Mutating a minibinder against the bacterial MmcQ protein

The target is the bacterial protein MmcQ: MNQREMLLTYAAGQYGTSPEYLWKNFPSYAVLRHNNMRAKWYALIANVPKMKLGLKEAGNVEIANFKCIPELIGALRQDKNILPAYHMNKEHWITVVLDNNFPDDELCRLMEESYRLTE

The starting binder is: SEKEKELEEDIEQAFIALGLKVLLALEKSKNLEEEDKEIKAEFEELLSNPDKEKLKEYMEKFDIEKVAKYFEEVPEDFERAKKDKEKLMELLAQ

Here is the predicted structure of the unmutated complex.
Amino acid sequence: MNQREMLLTYAAGQYGTSPEYLWKNFPSYAVLRHNNMRAKWYALIANVPKMKLGLKEAGNVEIANFKCIPELIGALRQDKNILPAYHMNKEHWITVVLDNNFPDDELCRLMEESYRLTE
Amino acid sequence: SEKEKELEEDIEQAFIALGLKVLLALEKSKNLEEEDKEIKAEFEELLSNPDKEKLKEYMEKFDIEKVAKYFEEVPEDFERAKKDKEKLMELLAQ
Repeated sequence: MNQREMLLTYAAGQYGTSPEYLWKNFPSYAVLRHNNMRAKWYALIANVPKMKLGLKEAGNVEIANFKCIPELIGALRQDKNILPAYHMNKEHWITVVLDNNFPDDELCRLMEESYRLTE
Repeated sequence: SEKEKELEEDIEQAFIALGLKVLLALEKSKNLEEEDKEIKAEFEELLSNPDKEKLKEYMEKFDIEKVAKYFEEVPEDFERAKKDKEKLMELLAQ
């Protein structure tokens, strides 16, 4: 199971949420949002060119964006798999590369924290 | 205050919704016009480093019709982008 599928399955099981695909020209862009009145986004999963992330390799990679406590982002960025947020405010969000190098249980913890922060 | 935090969060989400629709349409274009590269750069900067006053100033001068041509294959996305801008302007006026 790839990490996109794992995150989507976890979100469905834990939060009862399904992904939304809001950009017809970019079908890999999946938004996860709360089932409450505020309907805040807690994750964005996308397939993006590596060069857009500052990686020097050709090709695409899966990413997930999560909201984080701003004070923790500096420490989180010490992990090579965690990058400055792509597409989102880098003072409040992070990007994690979903290439099976970052542990699945840590991905779920990051998503759970984002879910809590946006509730 | 809690009301101020909720407004800032609503502004952020409305802008991400609008901004990704515009930015991604411009990035997909194979014939991005030179004058529209400045629009792309401004959305890239504001999405990465939002500043409420800069966002308000830019949204007041940004004419969404200037990018309509980049939505010809996805007119539904353009209509949603217009609604997203209306929502964002309402929030910024508070």

All structures and effects described here come from a prediction model rather than measurement, and real binding may differ.

The first step mutates binder Ala17 to Gly and Pro50 to Phe, and is predicted to boost binding greatly. Ala17 rests against target Trp41, which glycine only grazes, while Phe50 takes over proline's contact with target Asn89. Binder Glu12 gains a hydrogen bond to that asparagine. Losing a methyl group may let the first helix settle better, though either mutation could be responsible. Both are kept in the parent sequence, the best design so far.

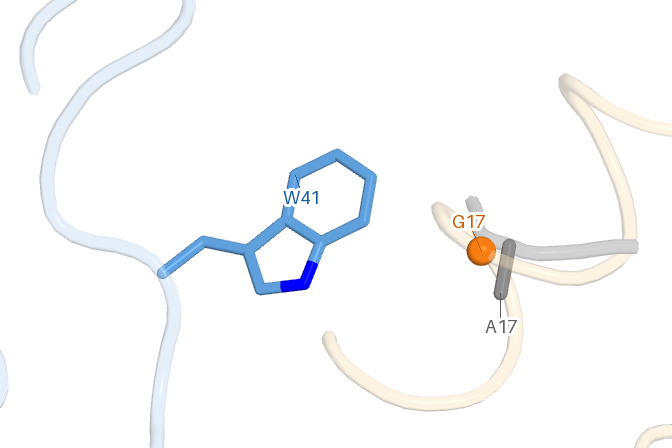
Ala17 to Gly beside target Trp41, with the old side chain gray, the new one orange and the target blue. The close-ups each come from a single predicted structure, whose polar contacts are dashed; the text follows the consensus of the predictions, so the two can differ.

Returning Gly17 to Ala while changing Asp77 to Glu is predicted to diminish binding sharply. In the parent sequence, Gly17 skims target Trp41, and Asp77 skims target Leu22, Trp23 and Lys24. The variant cannot be placed reliably, so crowding by the restored methyl group is only a possibility.

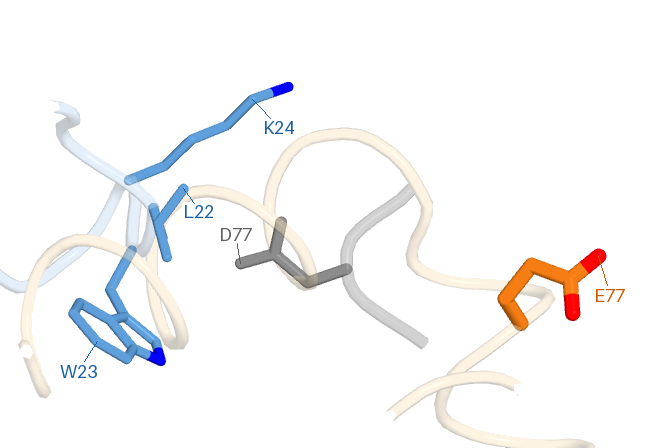
Asp77 to Glu, overlaid on the parent pose near target Leu22, Trp23 and Lys24.

Ile16 to Ser, Lys21 to Gln and Val74 to Glu together leave predicted binding about the same. Ser16 keeps target Trp41 but loses Met88, Gln21 still meets target Trp23, and Glu74 gives up valine's contact with target Lys24. The lost contacts seem dispensable here, and the parent sequence stays.

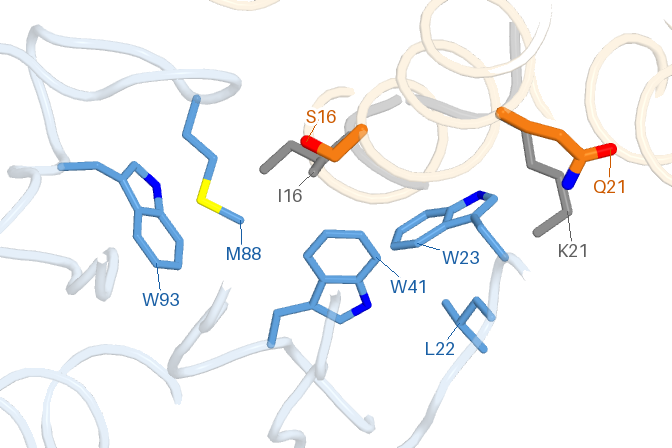
Ile16 to Ser and Lys21 to Gln, with target Trp23, Trp41 and Met88.

With Leu20 to Arg, Ser48 to Gln and Glu76 to Asp, binding is expected to diminish greatly. No dependable pose emerges. Leu20 lies among target Trp23, Trp41 and His87, where a long, charged arginine may fit poorly, and shortening Glu76 could strain its salt bridge to target Lys24.

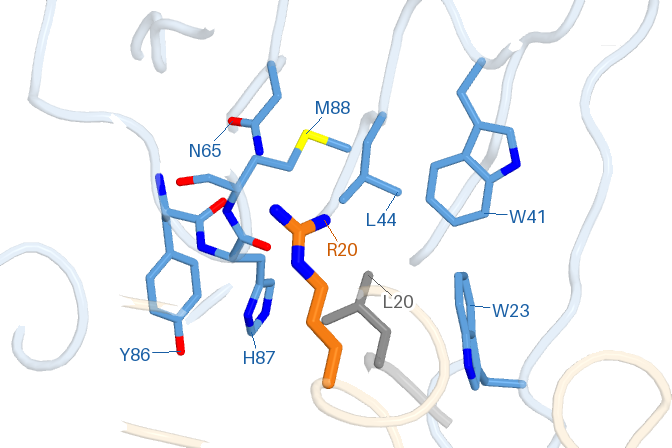
Leu20 to Arg, overlaid on the parent pose among target Trp23, Trp41 and His87.

The next step, Glu6 to Gln, Glu9 to Phe and Asp10 to Leu, is predicted to diminish binding severely. The original acids form salt bridges with a basic target patch of Arg38, Lys40 and Lys67. The variant's placement is uncertain, plausibly because so much complementary charge disappears at once.

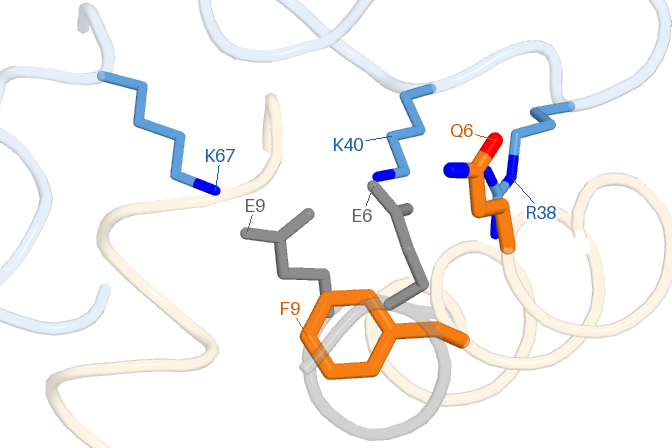
Glu9 to Phe and Glu6 to Gln, overlaid on the parent pose by target Arg38, Lys40 and Lys67.

Mutating Gln13 to Arg, Leu47 to Glu and Glu76 to Asp strongly diminishes predicted binding. Gln13 lies against target Lys40 and hydrogen bonds to the backbone of target Trp41, while Leu47 pairs backbones with target Asn89. Arginine might be repelled by the lysine, but there is no trustworthy pose to check.

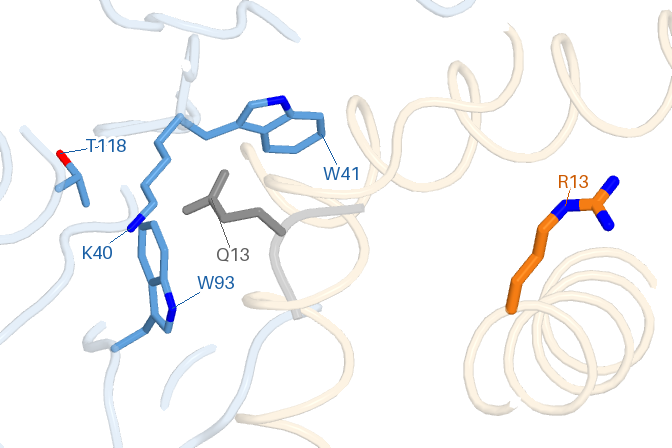
Gln13 to Arg, overlaid on the parent pose near target Lys40, Trp41 and Trp93.

Gln13 to Trp, Leu23 to Tyr and Asp77 to Trp are predicted to diminish binding greatly. Each ring adds contact: Trp13 with target Trp93, Tyr23 with target His87, and Trp77 with the target loop from Leu22 to Lys24. However, glutamine's hydrogen bond is gone and binder Ile16 leaves target Met88, suggesting that the bulk disturbs the fit.

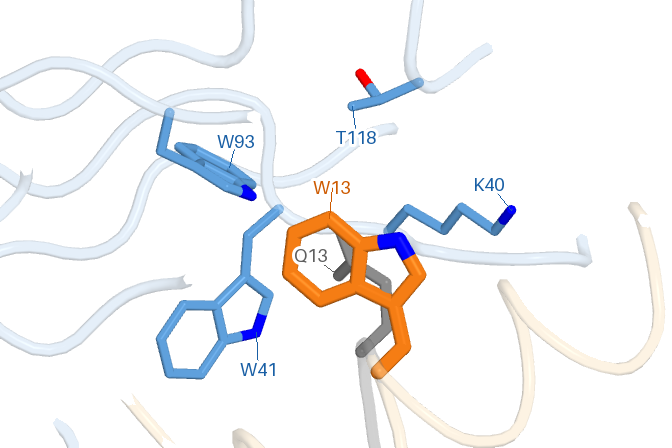
Gln13 to Trp with target Lys40, Trp41 and Trp93.

Changing Glu6 to Ile and Lys28 to Arg makes little difference to predicted binding. Ile6 forfeits salt bridges to target Arg38 and Lys40, while Arg28 lies against target Asn25 and Phe26 as lysine does. The binder's neighboring acids probably suffice. Neither mutation is kept.

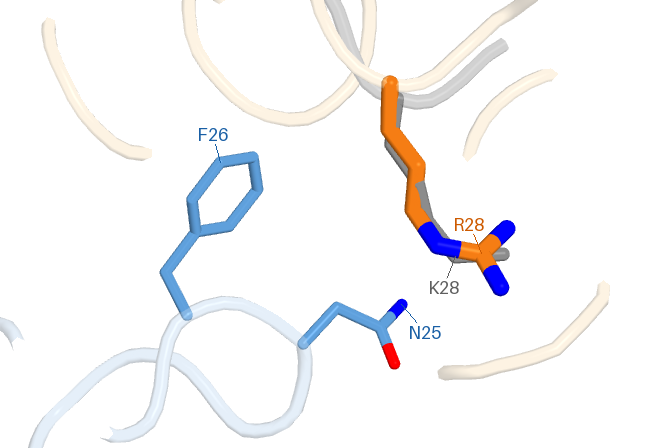
Lys28 to Arg beside target Asn25 and Phe26.

After Leu20 to Asp and Lys21 to Asn, predicted binding holds steady, and the parent sequence is retained. Both positions still touch target Trp23, although Asp20 loses target Trp41. New contacts may compensate, as binder Leu23 and Leu24 settle against target His87 and binder Glu27 meets target Lys52.

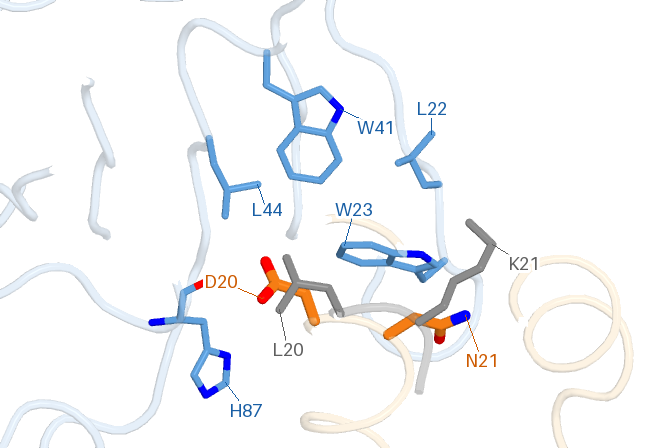
Leu20 to Asp and Lys21 to Asn, with target Trp23, Trp41 and His87.

A step combining Glu6 to Lys, Gln13 to Asn and Asp77 to Glu is expected to diminish binding sharply. Lys6 would bring positive charge toward target Arg38 and Lys40, and Asn13 may be too short to reach the backbone of target Trp41. Without a reliable pose, both explanations are tentative.

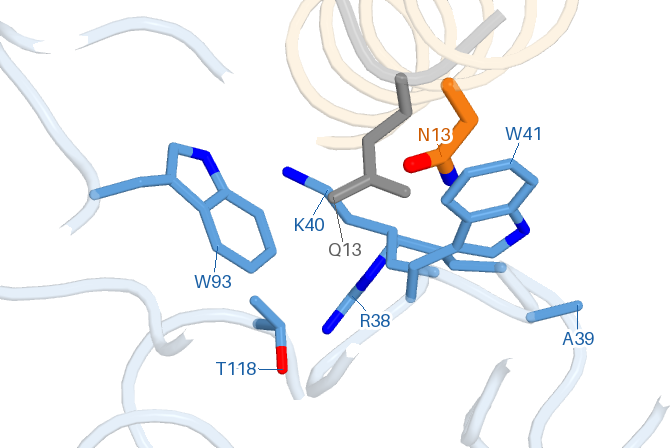
Gln13 to Asn near target Arg38, Lys40 and Trp41.

Gln13 to Leu, Leu24 to Phe and Val74 to Lys diminish predicted binding by a wide margin, and the complex becomes uncertain. Leucine cannot supply glutamine's side-chain hydrogen bond. Phenylalanine may crowd the space Leu24 fills among target Trp23, Phe26 and Tyr29, and Lys74 could repel target Lys24.

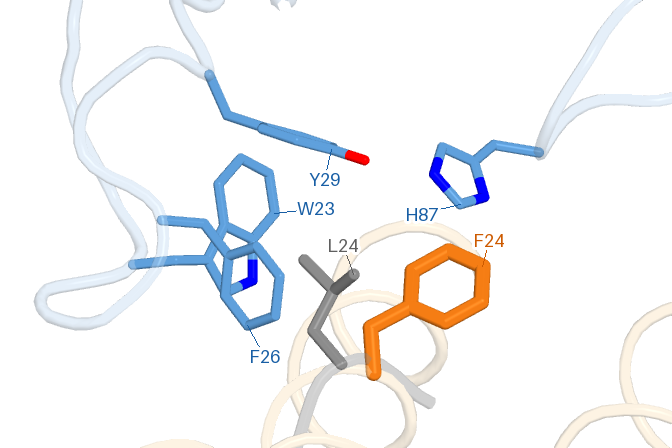
Leu24 to Phe, overlaid on the parent pose among target Trp23, Phe26 and Tyr29.

When Gln13 to Tyr joins Leu24 to Ile and Ser48 to Arg, binding is predicted to diminish greatly. The mutations alter the residue bonded to target Trp41, the branching beside target Phe26, and the residue whose backbone pairs with target Lys90. No convincing pose shows which matters.

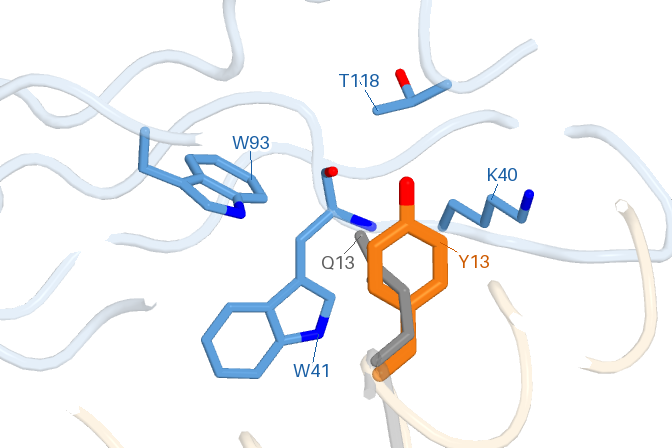
Gln13 to Tyr, overlaid on the parent pose by target Lys40, Trp41 and Trp93.

Lys21 to Tyr, Phe50 to Pro and Asp77 to Glu are together predicted to boost binding. Tyr21 offers target Trp23 an aromatic partner in place of lysine. Glu77, a carbon longer than aspartate, now leans on that tryptophan and hydrogen bonds to the backbone of target Lys24. Pro50 keeps the contact with target Asn89, while binder Glu12 trades its bond to that residue for target Lys67 and Trp93. This becomes the parent sequence. Since it lacks Phe50 and accommodates Glu77, position 17 looks the likelier cause of the first two outcomes.

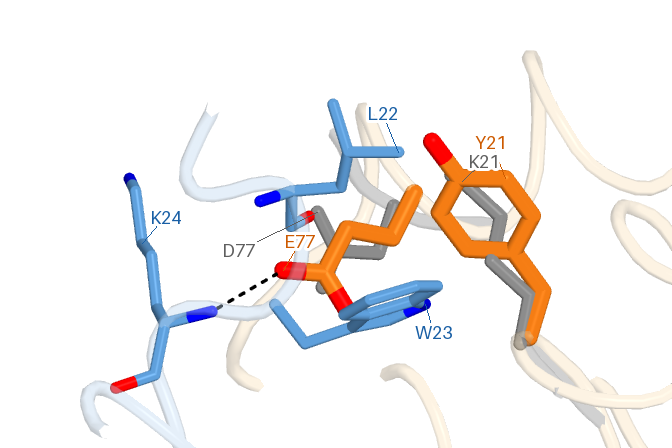
Asp77 to Glu and Lys21 to Tyr, with target Leu22, Trp23 and Lys24.

On this parent sequence, Gly17 to Phe and Tyr21 to Phe are expected to diminish binding severely. Phe17 presses against target Leu22, Arg33 and Trp41, while Phe21 nearly loses target Trp23. A ring at position 17 may wedge the helix out of place.

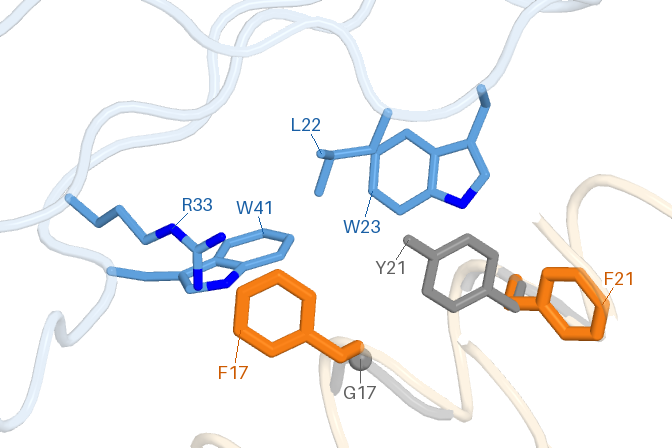
Gly17 to Phe and Tyr21 to Phe, with target Leu22, Trp23, Arg33 and Trp41.

Glu6 to Asp, Gln13 to Met and Tyr21 to Ala leave predicted binding essentially level and are not carried forward. Asp6 scarcely reaches target Arg38, and Ala21 only brushes target Trp23. Flexible Met13 loses glutamine's hydrogen bond but extends to target Trp93 and Thr118, perhaps offsetting those losses.

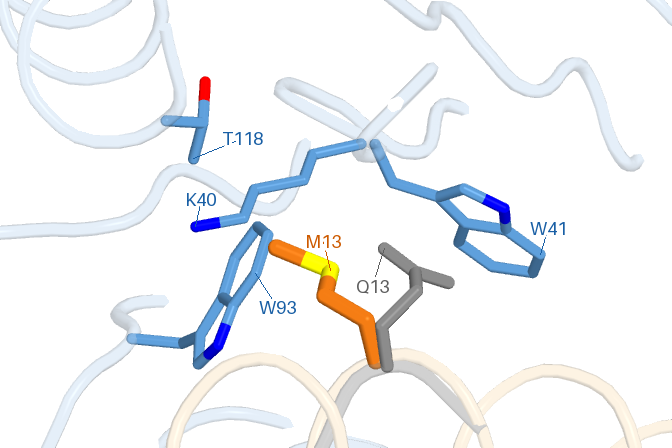
Gln13 to Met among target Lys40, Trp41, Trp93 and Thr118.

Pairing Gln13 to Val with Leu47 to Asn is predicted to diminish binding greatly. Short, branched Val13 retains target Lys40 but loses Trp41. Asn47 bonds to the backbone of target His87, and the backbone bonds from binder positions 47 and 48 to target Asn89 and Lys90 disappear. Either loss could contribute.

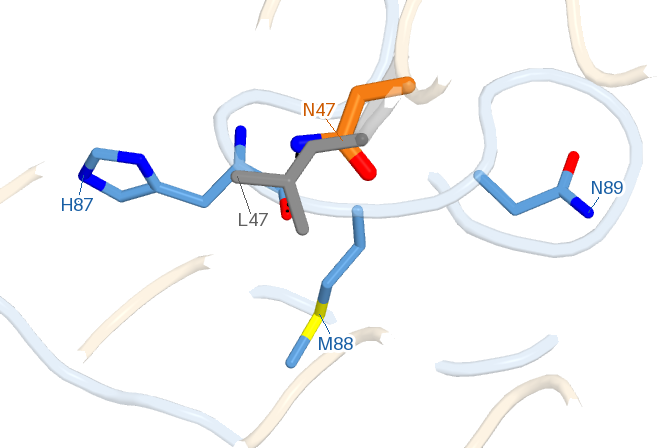
Leu47 to Asn beside target His87, Met88 and Asn89.

With Gln13 to Asp and Ile16 to Arg, predicted binding is about unchanged, so the parent sequence stands. Asp13 forms a salt bridge with target Lys40, and Arg16 adds target Trp93 to isoleucine's contacts. These gains may be balanced by the loss of glutamine's hydrogen bond and of the salt bridges from binder Asp10 and Glu12.

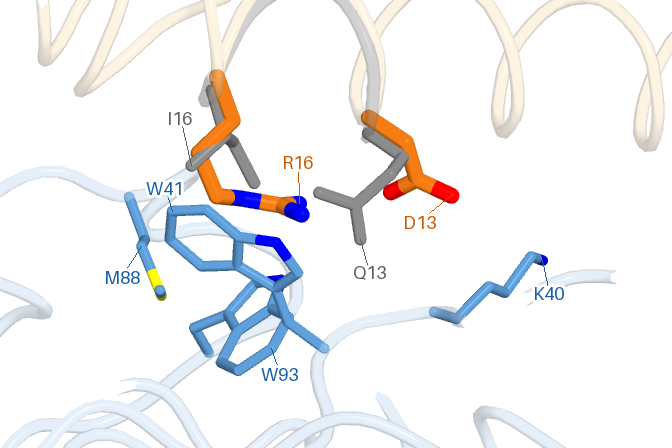
Ile16 to Arg and Gln13 to Asp, with target Lys40, Trp41, Met88 and Trp93.

The best design overall carries Ala17 to Gly, Lys21 to Tyr and Asp77 to Glu, and is predicted to bind far better than the start, with a confidently modelled interface: SEKEKELEEDIEQAFIGLGLYVLLALEKSKNLEEEDKEIKAEFEELLSNPDKEKLKEYMEKFDIEKVAKYFEEVPEEFERAKKDKEKLMELLAQ

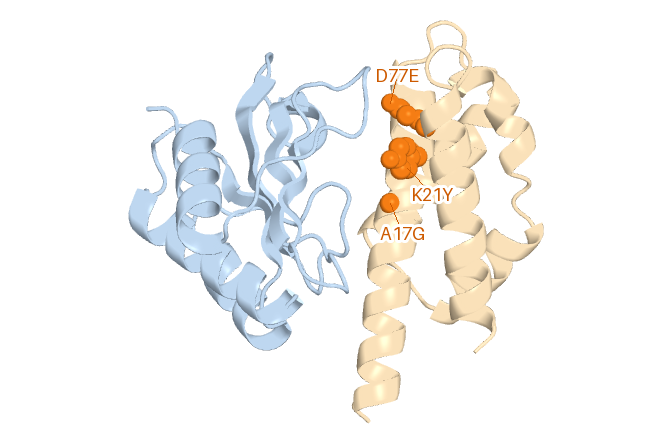
The final complex, with the target pale blue, the binder pale orange and side chains that differ from the start as orange spheres.

The predictions favor a first helix that matches two target surfaces, although no mutation is tested alone. Acids at binder positions 6, 9, 10 and 12 face target Arg38, Lys40 and Lys67, with Glu6 apparently expendable. Ile16, Leu20, Tyr21 and Leu24 cover the aromatic surface around target Trp23 and Trp41. Positions 16, 20 and 21 accept some polar replacements, whereas glycine appears preferable at 17 and leucine at 24. Gln13 suits the backbone of target Trp41, and among its replacements only Met and Asp occur in variants that hold their predicted binding.

Beyond that helix, the predictions favor Glu77 reaching the backbone of target Lys24, and intact backbone bonds from Leu47 and Ser48 to target Asn89 and Lys90. They argue against stripping the acidic patch, placing arginine at 20, or putting large rings at 13 or 17, even where those rings add contacts.